Side-chain substitutions in a nanobody against a pyrophosphatase

The target was a pyrophosphatase from Actinomycetota, or possibly one domain of it. The site was mostly helical, with many acidic residues, several aromatic ones and a short stretch of loop.

Target sequence: MELRAAQADVEAISRVYARRFGVERSDDWLFLKLTEEVGELTQAYLARGRRSRSEGSDDAFRDEVADVLAHLLLIAERFGIDLDDALEAKWFRWRHLLDEG

Starting nanobody sequence: QVQLQESGGGLEQPGGSLRLSCATSGVTYGIIRLGWYRQAPGKQRELVATFVGLRTTEYADFVEGRFTISRDNAKNTVYLQMNGLRPEDTAVYYCHAKQSLPYDKQYLHYWGQGTQVTVSS

Predicted complex (target, then binder):
Amino acid sequence: MELRAAQADVEAISRVYARRFGVERSDDWLFLKLTEEVGELTQAYLARGRRSRSEGSDDAFRDEVADVLAHLLLIAERFGIDLDDALEAKWFRWRHLLDEG
Amino acid sequence: QVQLQESGGGLEQPGGSLRLSCATSGVTYGIIRLGWYRQAPGKQRELVATFVGLRTTEYADFVEGRFTISRDNAKNTVYLQMNGLRPEDTAVYYCHAKQSLPYDKQYLHYWGQGTQVTVSS
Repeated sequence: MELRAAQADVEAISRVYARRFGVERSDDWLFLKLTEEVGELTQAYLARGRRSRSEGSDDAFRDEVADVLAHLLLIAERFGIDLDDALEAKWFRWRHLLDEG
Repeated sequence: QVQLQESGGGLEQPGGSLRLSCATSGVTYGIIRLGWYRQAPGKQRELVATFVGLRTTEYADFVEGRFTISRDNAKNTVYLQMNGLRPEDTAVYYCHAKQSLPYDKQYLHYWGQGTQVTVSS
């Protein structure tokens, strides 16, 4: 799935979510919510390691990874960042290191 | 409001086969697990097979490769193909969905009415 399409889809879903739950999607909310979701990801990871692994703890961790990623896509869309281009320039151009093996 | 309706249960001989169907309807957004549980008399309900997300599958150890979960998204239906049936597979089989909204940490669970599978000894 290309990240541009994912950015558009997450933005559309987030607008529906915000209307249903009365969320004001300000720029401040975008960044405060990211901080919250990263904290929840960390807590889900720690809970998974401290307790017996279970369907519930695995689901919570996987879902929180998805929430964090979706929220980053939302921020990228809000600020007009093409993540496919950004990742290509910043990271994927380094693929030449794999060839030098 | 996810609705689940099972069908395809019945009486079979050891080594026989059955195919269970579960029609899904209603609000199916945010379904992070969709699959099958079973409950034999006097026992707790136990996982049989489930989709995790849309494509990943998990099977209970007792399945031992005899059952296959599949789905037909055009029909909004999930199936359990049961081969090599044994008397210990006798149980009520339930369709199950687990749902969560974006950012939400609370999970909703939906169950069908169940379909009886009986394997004679």

Nothing was tested at the bench; all structures and effects on binding were computed. Numbering is sequential along each chain, without an antibody scheme. Each variant was made from the running best, initially the starting nanobody.

The first variant combined L to V at position 101 with Y to W at position 103, both in CDR3, and was predicted to bind more loosely than the start. The binder's Y103 had packed against target Y17, K33, E37, D67 and H71, hydrogen bonding to H71 and, through backbone, to D67. Tryptophan lay against S14, Y17 and K33 without those bonds, while valine lost leucine's faint touch on target F21. Either loss could have contributed.

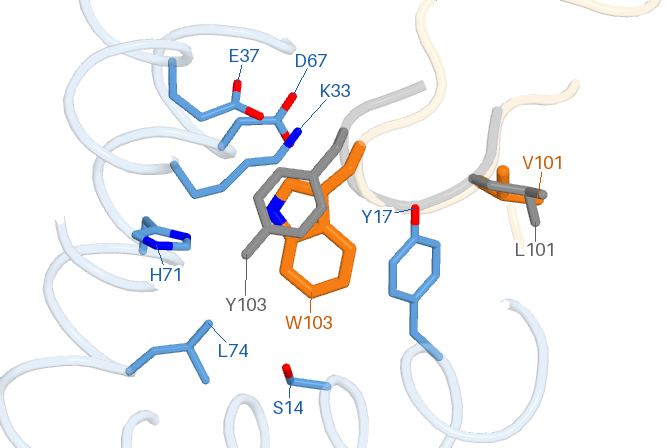
Y to W at 103 and L to V at 101 near target Y17, K33, D67 and H71, with old side chains gray, new ones orange and target residues blue. The close-ups each come from a single predicted structure, whose polar contacts are dashed; only those that persist from model to model count as bonds in the text.

When L to M at position 101 was made alone, predicted recognition of the target improved. Leucine had only grazed target F21 and methionine made no lasting contact, so the contacts did not explain the gain. This variant became the running best.

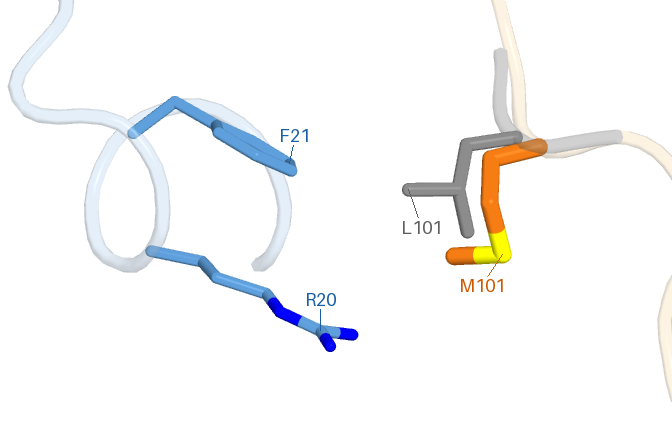
L to M at 101 beside target R20 and F21.

A variant with I to P at position 32 (CDR1) and V to Q at position 52 (CDR2) was compared with the running best, and its computed binding was better. Proline gave up packing on target D59. Glutamine kept valine's contact with R62, and its polar side chain added a hydrogen bond to S57. The nanobody also shifted: its R33 and Y37 let go of target E55, R33 formed a salt bridge with D63, and M101 settled against F21. Neither substitution could be credited alone, and both were carried forward.

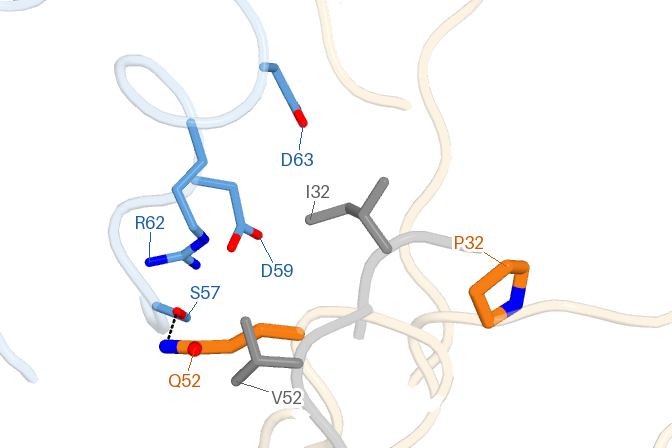
V to Q at 52 and I to P at 32 with target S57, D59, R62 and D63.

With Y to F at position 29 (CDR1) and P to L at position 102 (CDR3), modelled binding fell far short of the running best. Neither residue at 29 held a steady contact. Proline had lightly brushed target I13, Y17 and D67. Leucine packed on Y17, but the neighbouring binder Y103 lost its hold on D67 and H71, suggesting a disturbed loop.

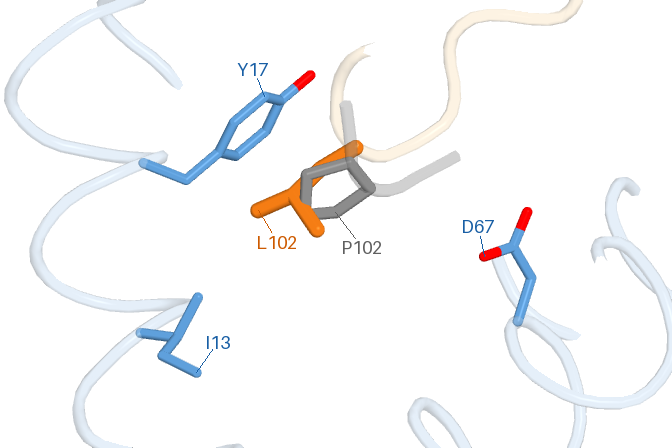
P to L at 102 near target I13, Y17 and D67.

The next substitution, M to I at position 101, gave a binder predicted to be about as tight as the running best. Both hydrophobic side chains packed on target F21, which apparently accepted either shape. Methionine was retained.

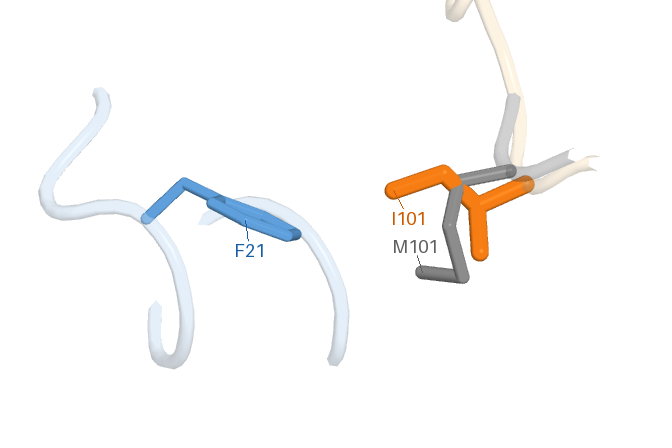
M to I at 101 beside target F21.

When Q to V at position 52 accompanied P to L at position 102, predicted recognition deteriorated sharply. Valine kept the contact with target R62 but could not hydrogen bond to S57. Leucine again packed on Y17, and binder Y103 again parted from D67. New contacts elsewhere, including a salt bridge from binder E58 to target R62, evidently did not compensate.

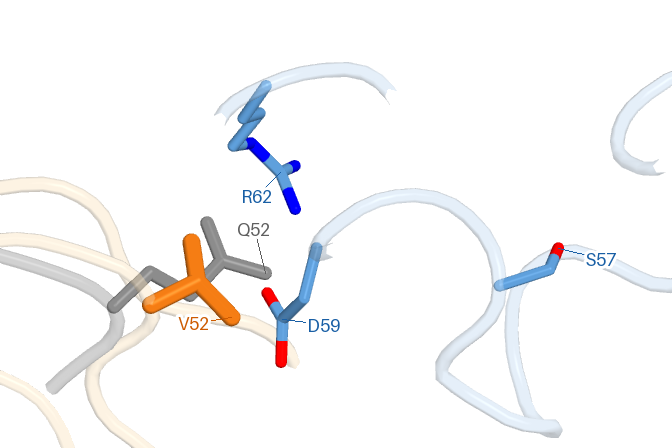
Q to V at 52 with target S57, D59 and R62.

The variant with Y to F at position 103 was judged far worse in computed binding. Phenylalanine still packed on target K33, E37, D67 and H71 and reached L74, but the contact with Y17 and the hydrogen bonds to H71 and D67 disappeared. Since only a hydroxyl had been removed, that group probably helped seat the ring in this partly polar pocket.

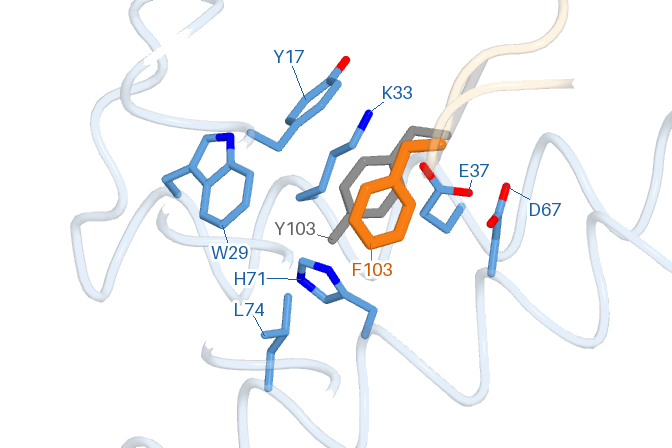
Y to F at 103 among target Y17, K33, E37, D67, H71 and L74.

With K to Y at position 98, in CDR3, predicted binding greatly underperformed the running best. Lysine had formed a salt bridge with target D59 and a hydrogen bond to the backbone of S57. Tyrosine packed on D59 and hydrogen bonded to it, but a neutral ring was apparently a poor replacement for a positive charge beside this acid.

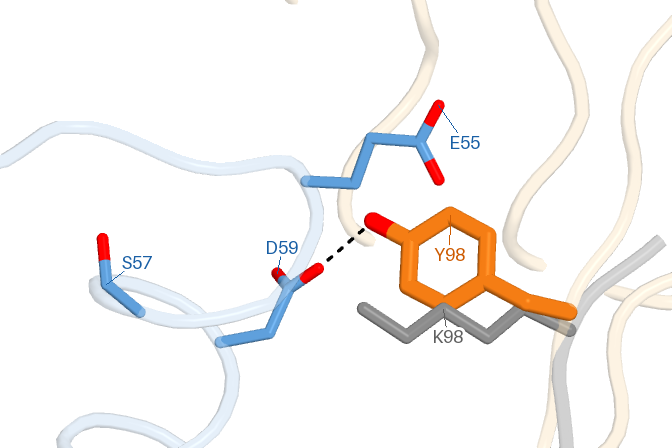
K to Y at 98 near target E55, S57 and D59.

Pairing E to Y at position 58 (CDR2) with P to L at position 102 produced a much looser binder in the model. Tyrosine traded glutamate's hydrogen bond to target S57 for packing on E55, and leucine met Y17 through packing and a backbone hydrogen bond. The pose moved, and although binder K105 gained salt bridges to target E37 and E64, Y103 lost D67 and Y107 lost its packing on D63.

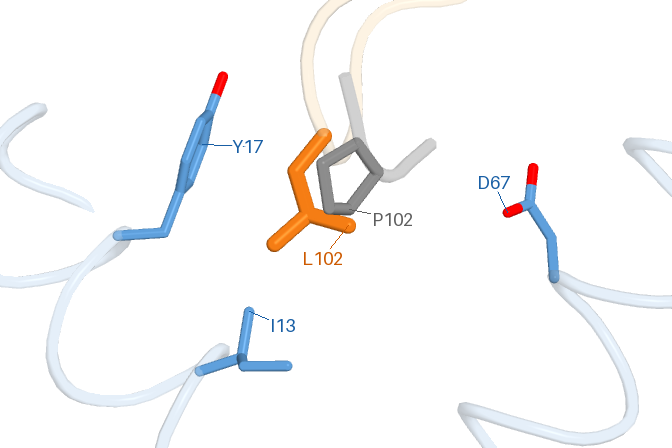
P to L at 102 with target I13, Y17 and D67.

When R to K at position 33 (CDR1) and Y to M at position 103 were made together, expected recognition fell steeply. No reliable pose emerged, so the new contacts were unknown. Arginine had bridged target D59 and D63, which lysine's shorter reach might not allow, and methionine lacked tyrosine's ring and hydroxyl.

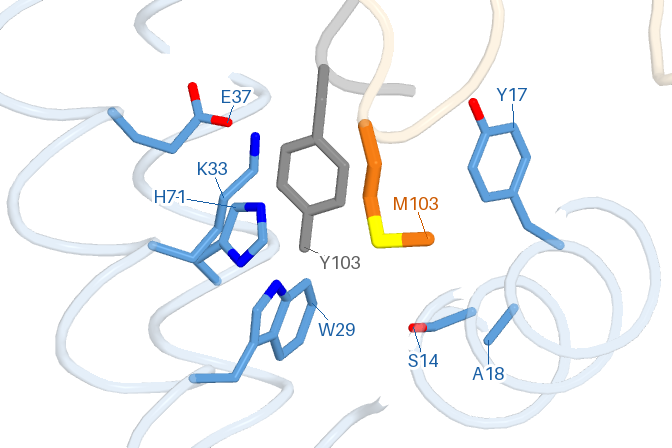
Y to M at 103 near target Y17, K33, E37 and H71.

The variant with E to D at position 58 and Y to I at position 103 was rated far below the running best in predicted binding. Its placement on the target was uncertain. The shorter aspartate may have missed target S57, and isoleucine could not supply tyrosine's side-chain hydrogen bond to H71.

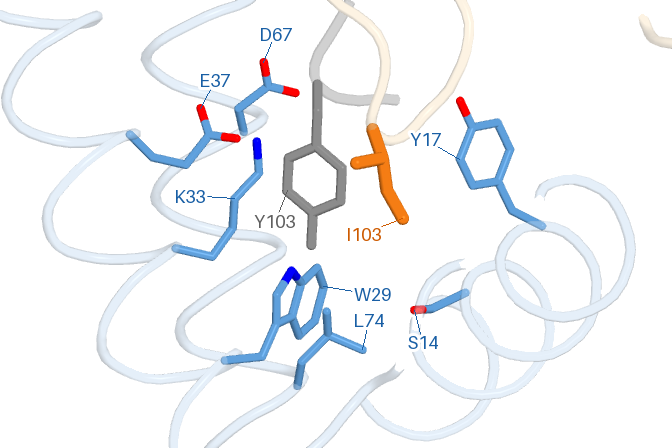
Y to I at 103 near target Y17, K33, E37 and D67.

With K to N at position 98 and P to F at position 102, computed binding trailed the running best by a wide margin. The complex could not be modelled with confidence. Asparagine removed the charge facing target D59, and phenylalanine put a bulky ring where the compact proline had been. Their effects could not be separated.

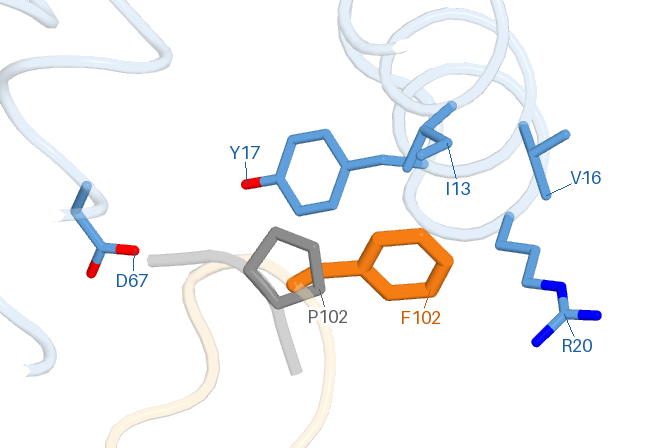
P to F at 102 near target I13, Y17, R20 and D67.

Combining P to T at position 102 with Y to D at position 107, also in CDR3, gave a binder predicted to be far looser. The pose was again unresolved. Binder Y107 had packed on target D63 and hydrogen bonded to it, and an aspartate there would probably be repelled, though the loss of proline may also have mattered.

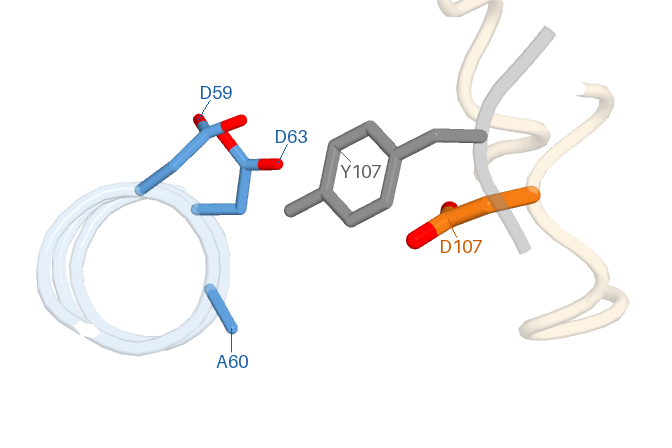
Y to D at 107 near target D59, A60 and D63.

On substitution of K to P at position 98, modelled recognition deteriorated. Proline kept none of lysine's contacts with target S57 and D59, and binder R33 stopped packing on D59. This again suggested a need for the charge, although the contacts did not explain why proline cost less than tyrosine had.

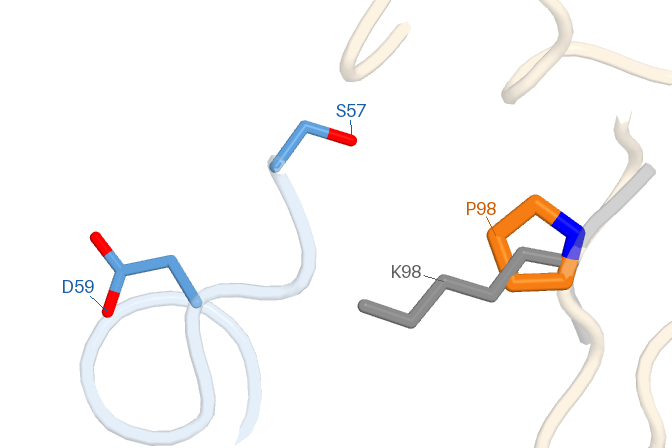
K to P at 98 with target S57 and D59.

The variant with K to R at position 98 and Y to W at position 103 was judged much worse in predicted binding. Arginine preserved the salt bridge to target D59 and hydrogen bonded to S57. Tryptophan lay against Y17 and F21, away from D67 and H71, and binder M101 lost F21. The ring was the likelier cause, though arginine was never tried alone. Salt bridges gained by binder K105 did not make up the difference.

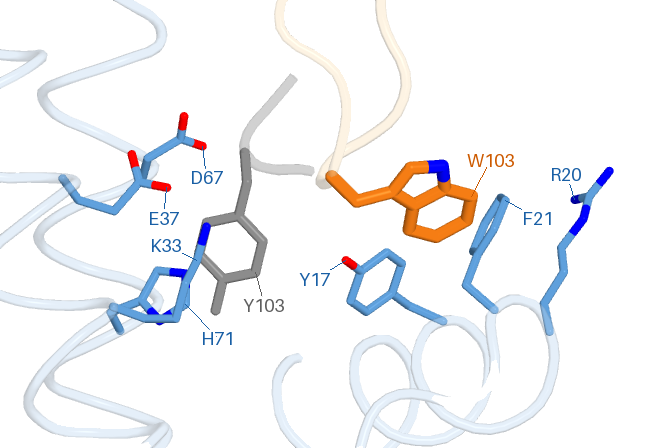
Y to W at 103 near target Y17, F21, D67 and H71.

With P to Q at position 102 alone, computed binding lagged far behind the running best. Glutamine packed on target Y17, which proline had only skimmed, so the direct contacts did not account for the loss. Proline restricts the backbone, and its value probably lay in shaping CDR3, consistent with the poor showing of every variant that replaced it.

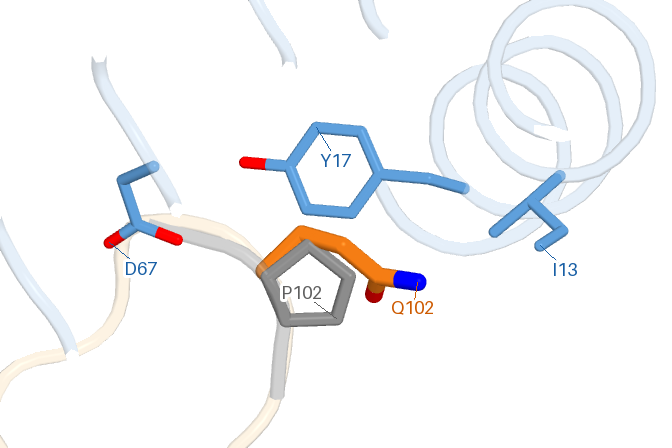
P to Q at 102 near target I13, Y17 and D67.

Joining Y to K at position 103 with Y to R at position 107 yielded a far weaker predicted binder. No trustworthy pose was found. Positive charges might seem suited to target D67 and D63, but they apparently could not replace the packing and hydrogen bonding of the tyrosines.

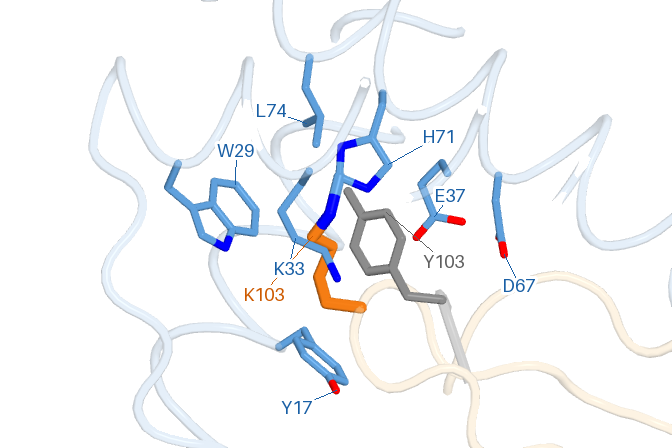
Y to K at 103 among target Y17, K33, E37, D67 and H71.

When Q to W at position 52 was made, predicted recognition declined. Tryptophan still packed on target R62 but lost the hydrogen bond to S57, and binder R33 no longer packed on D59. A slimmer, polar side chain seemed to suit this position better.

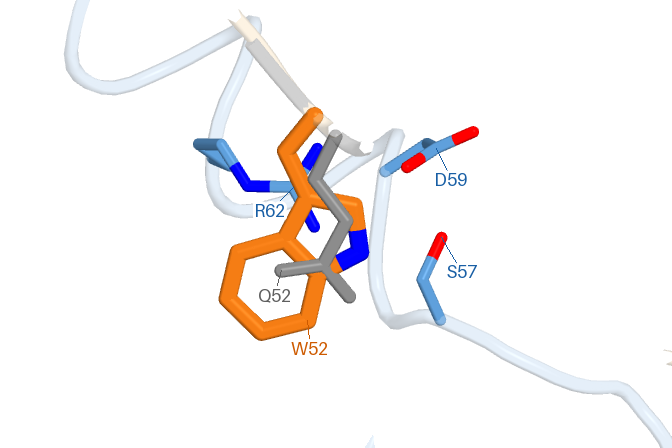
Q to W at 52 with target S57, D59 and R62.

The best design overall carried L to M at position 101, I to P at position 32 and V to Q at position 52. It was predicted to bind far better than the start, with a confidently modelled interface.

Final nanobody sequence: QVQLQESGGGLEQPGGSLRLSCATSGVTYGIPRLGWYRQAPGKQRELVATFQGLRTTEYADFVEGRFTISRDNAKNTVYLQMNGLRPEDTAVYYCHAKQSMPYDKQYLHYWGQGTQVTVSS

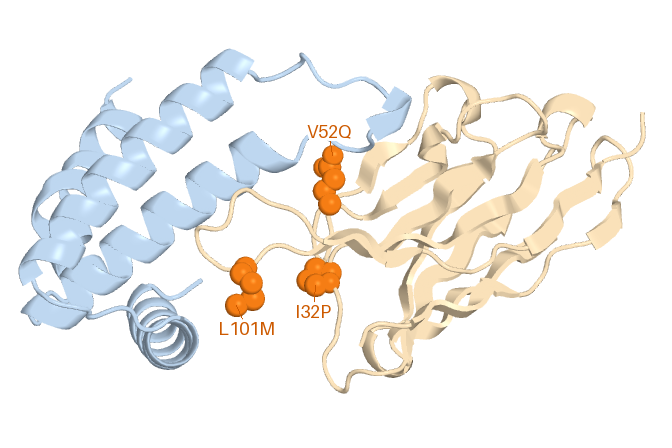
The final complex, with the target pale blue, the binder pale orange and side chains that differ from the start as orange spheres.

For this target, the predictions favored a tyrosine at binder position 103, packed among target Y17, K33, E37, D67 and H71 and hydrogen bonded to the last two, with proline beside it at 102. They favored lysine at 98 against target D59, glutamine at 52 reaching S57, and methionine or isoleucine at 101 against F21. Binder R33 bridging target D59 and D63, E58 bonding to S57 and Y107 on D63 also carried the interface, though each was changed only alongside another substitution. The changes to avoid were replacing Y103, even with another aromatic, replacing P102, removing the charge at 98 and putting a bulky ring at 52.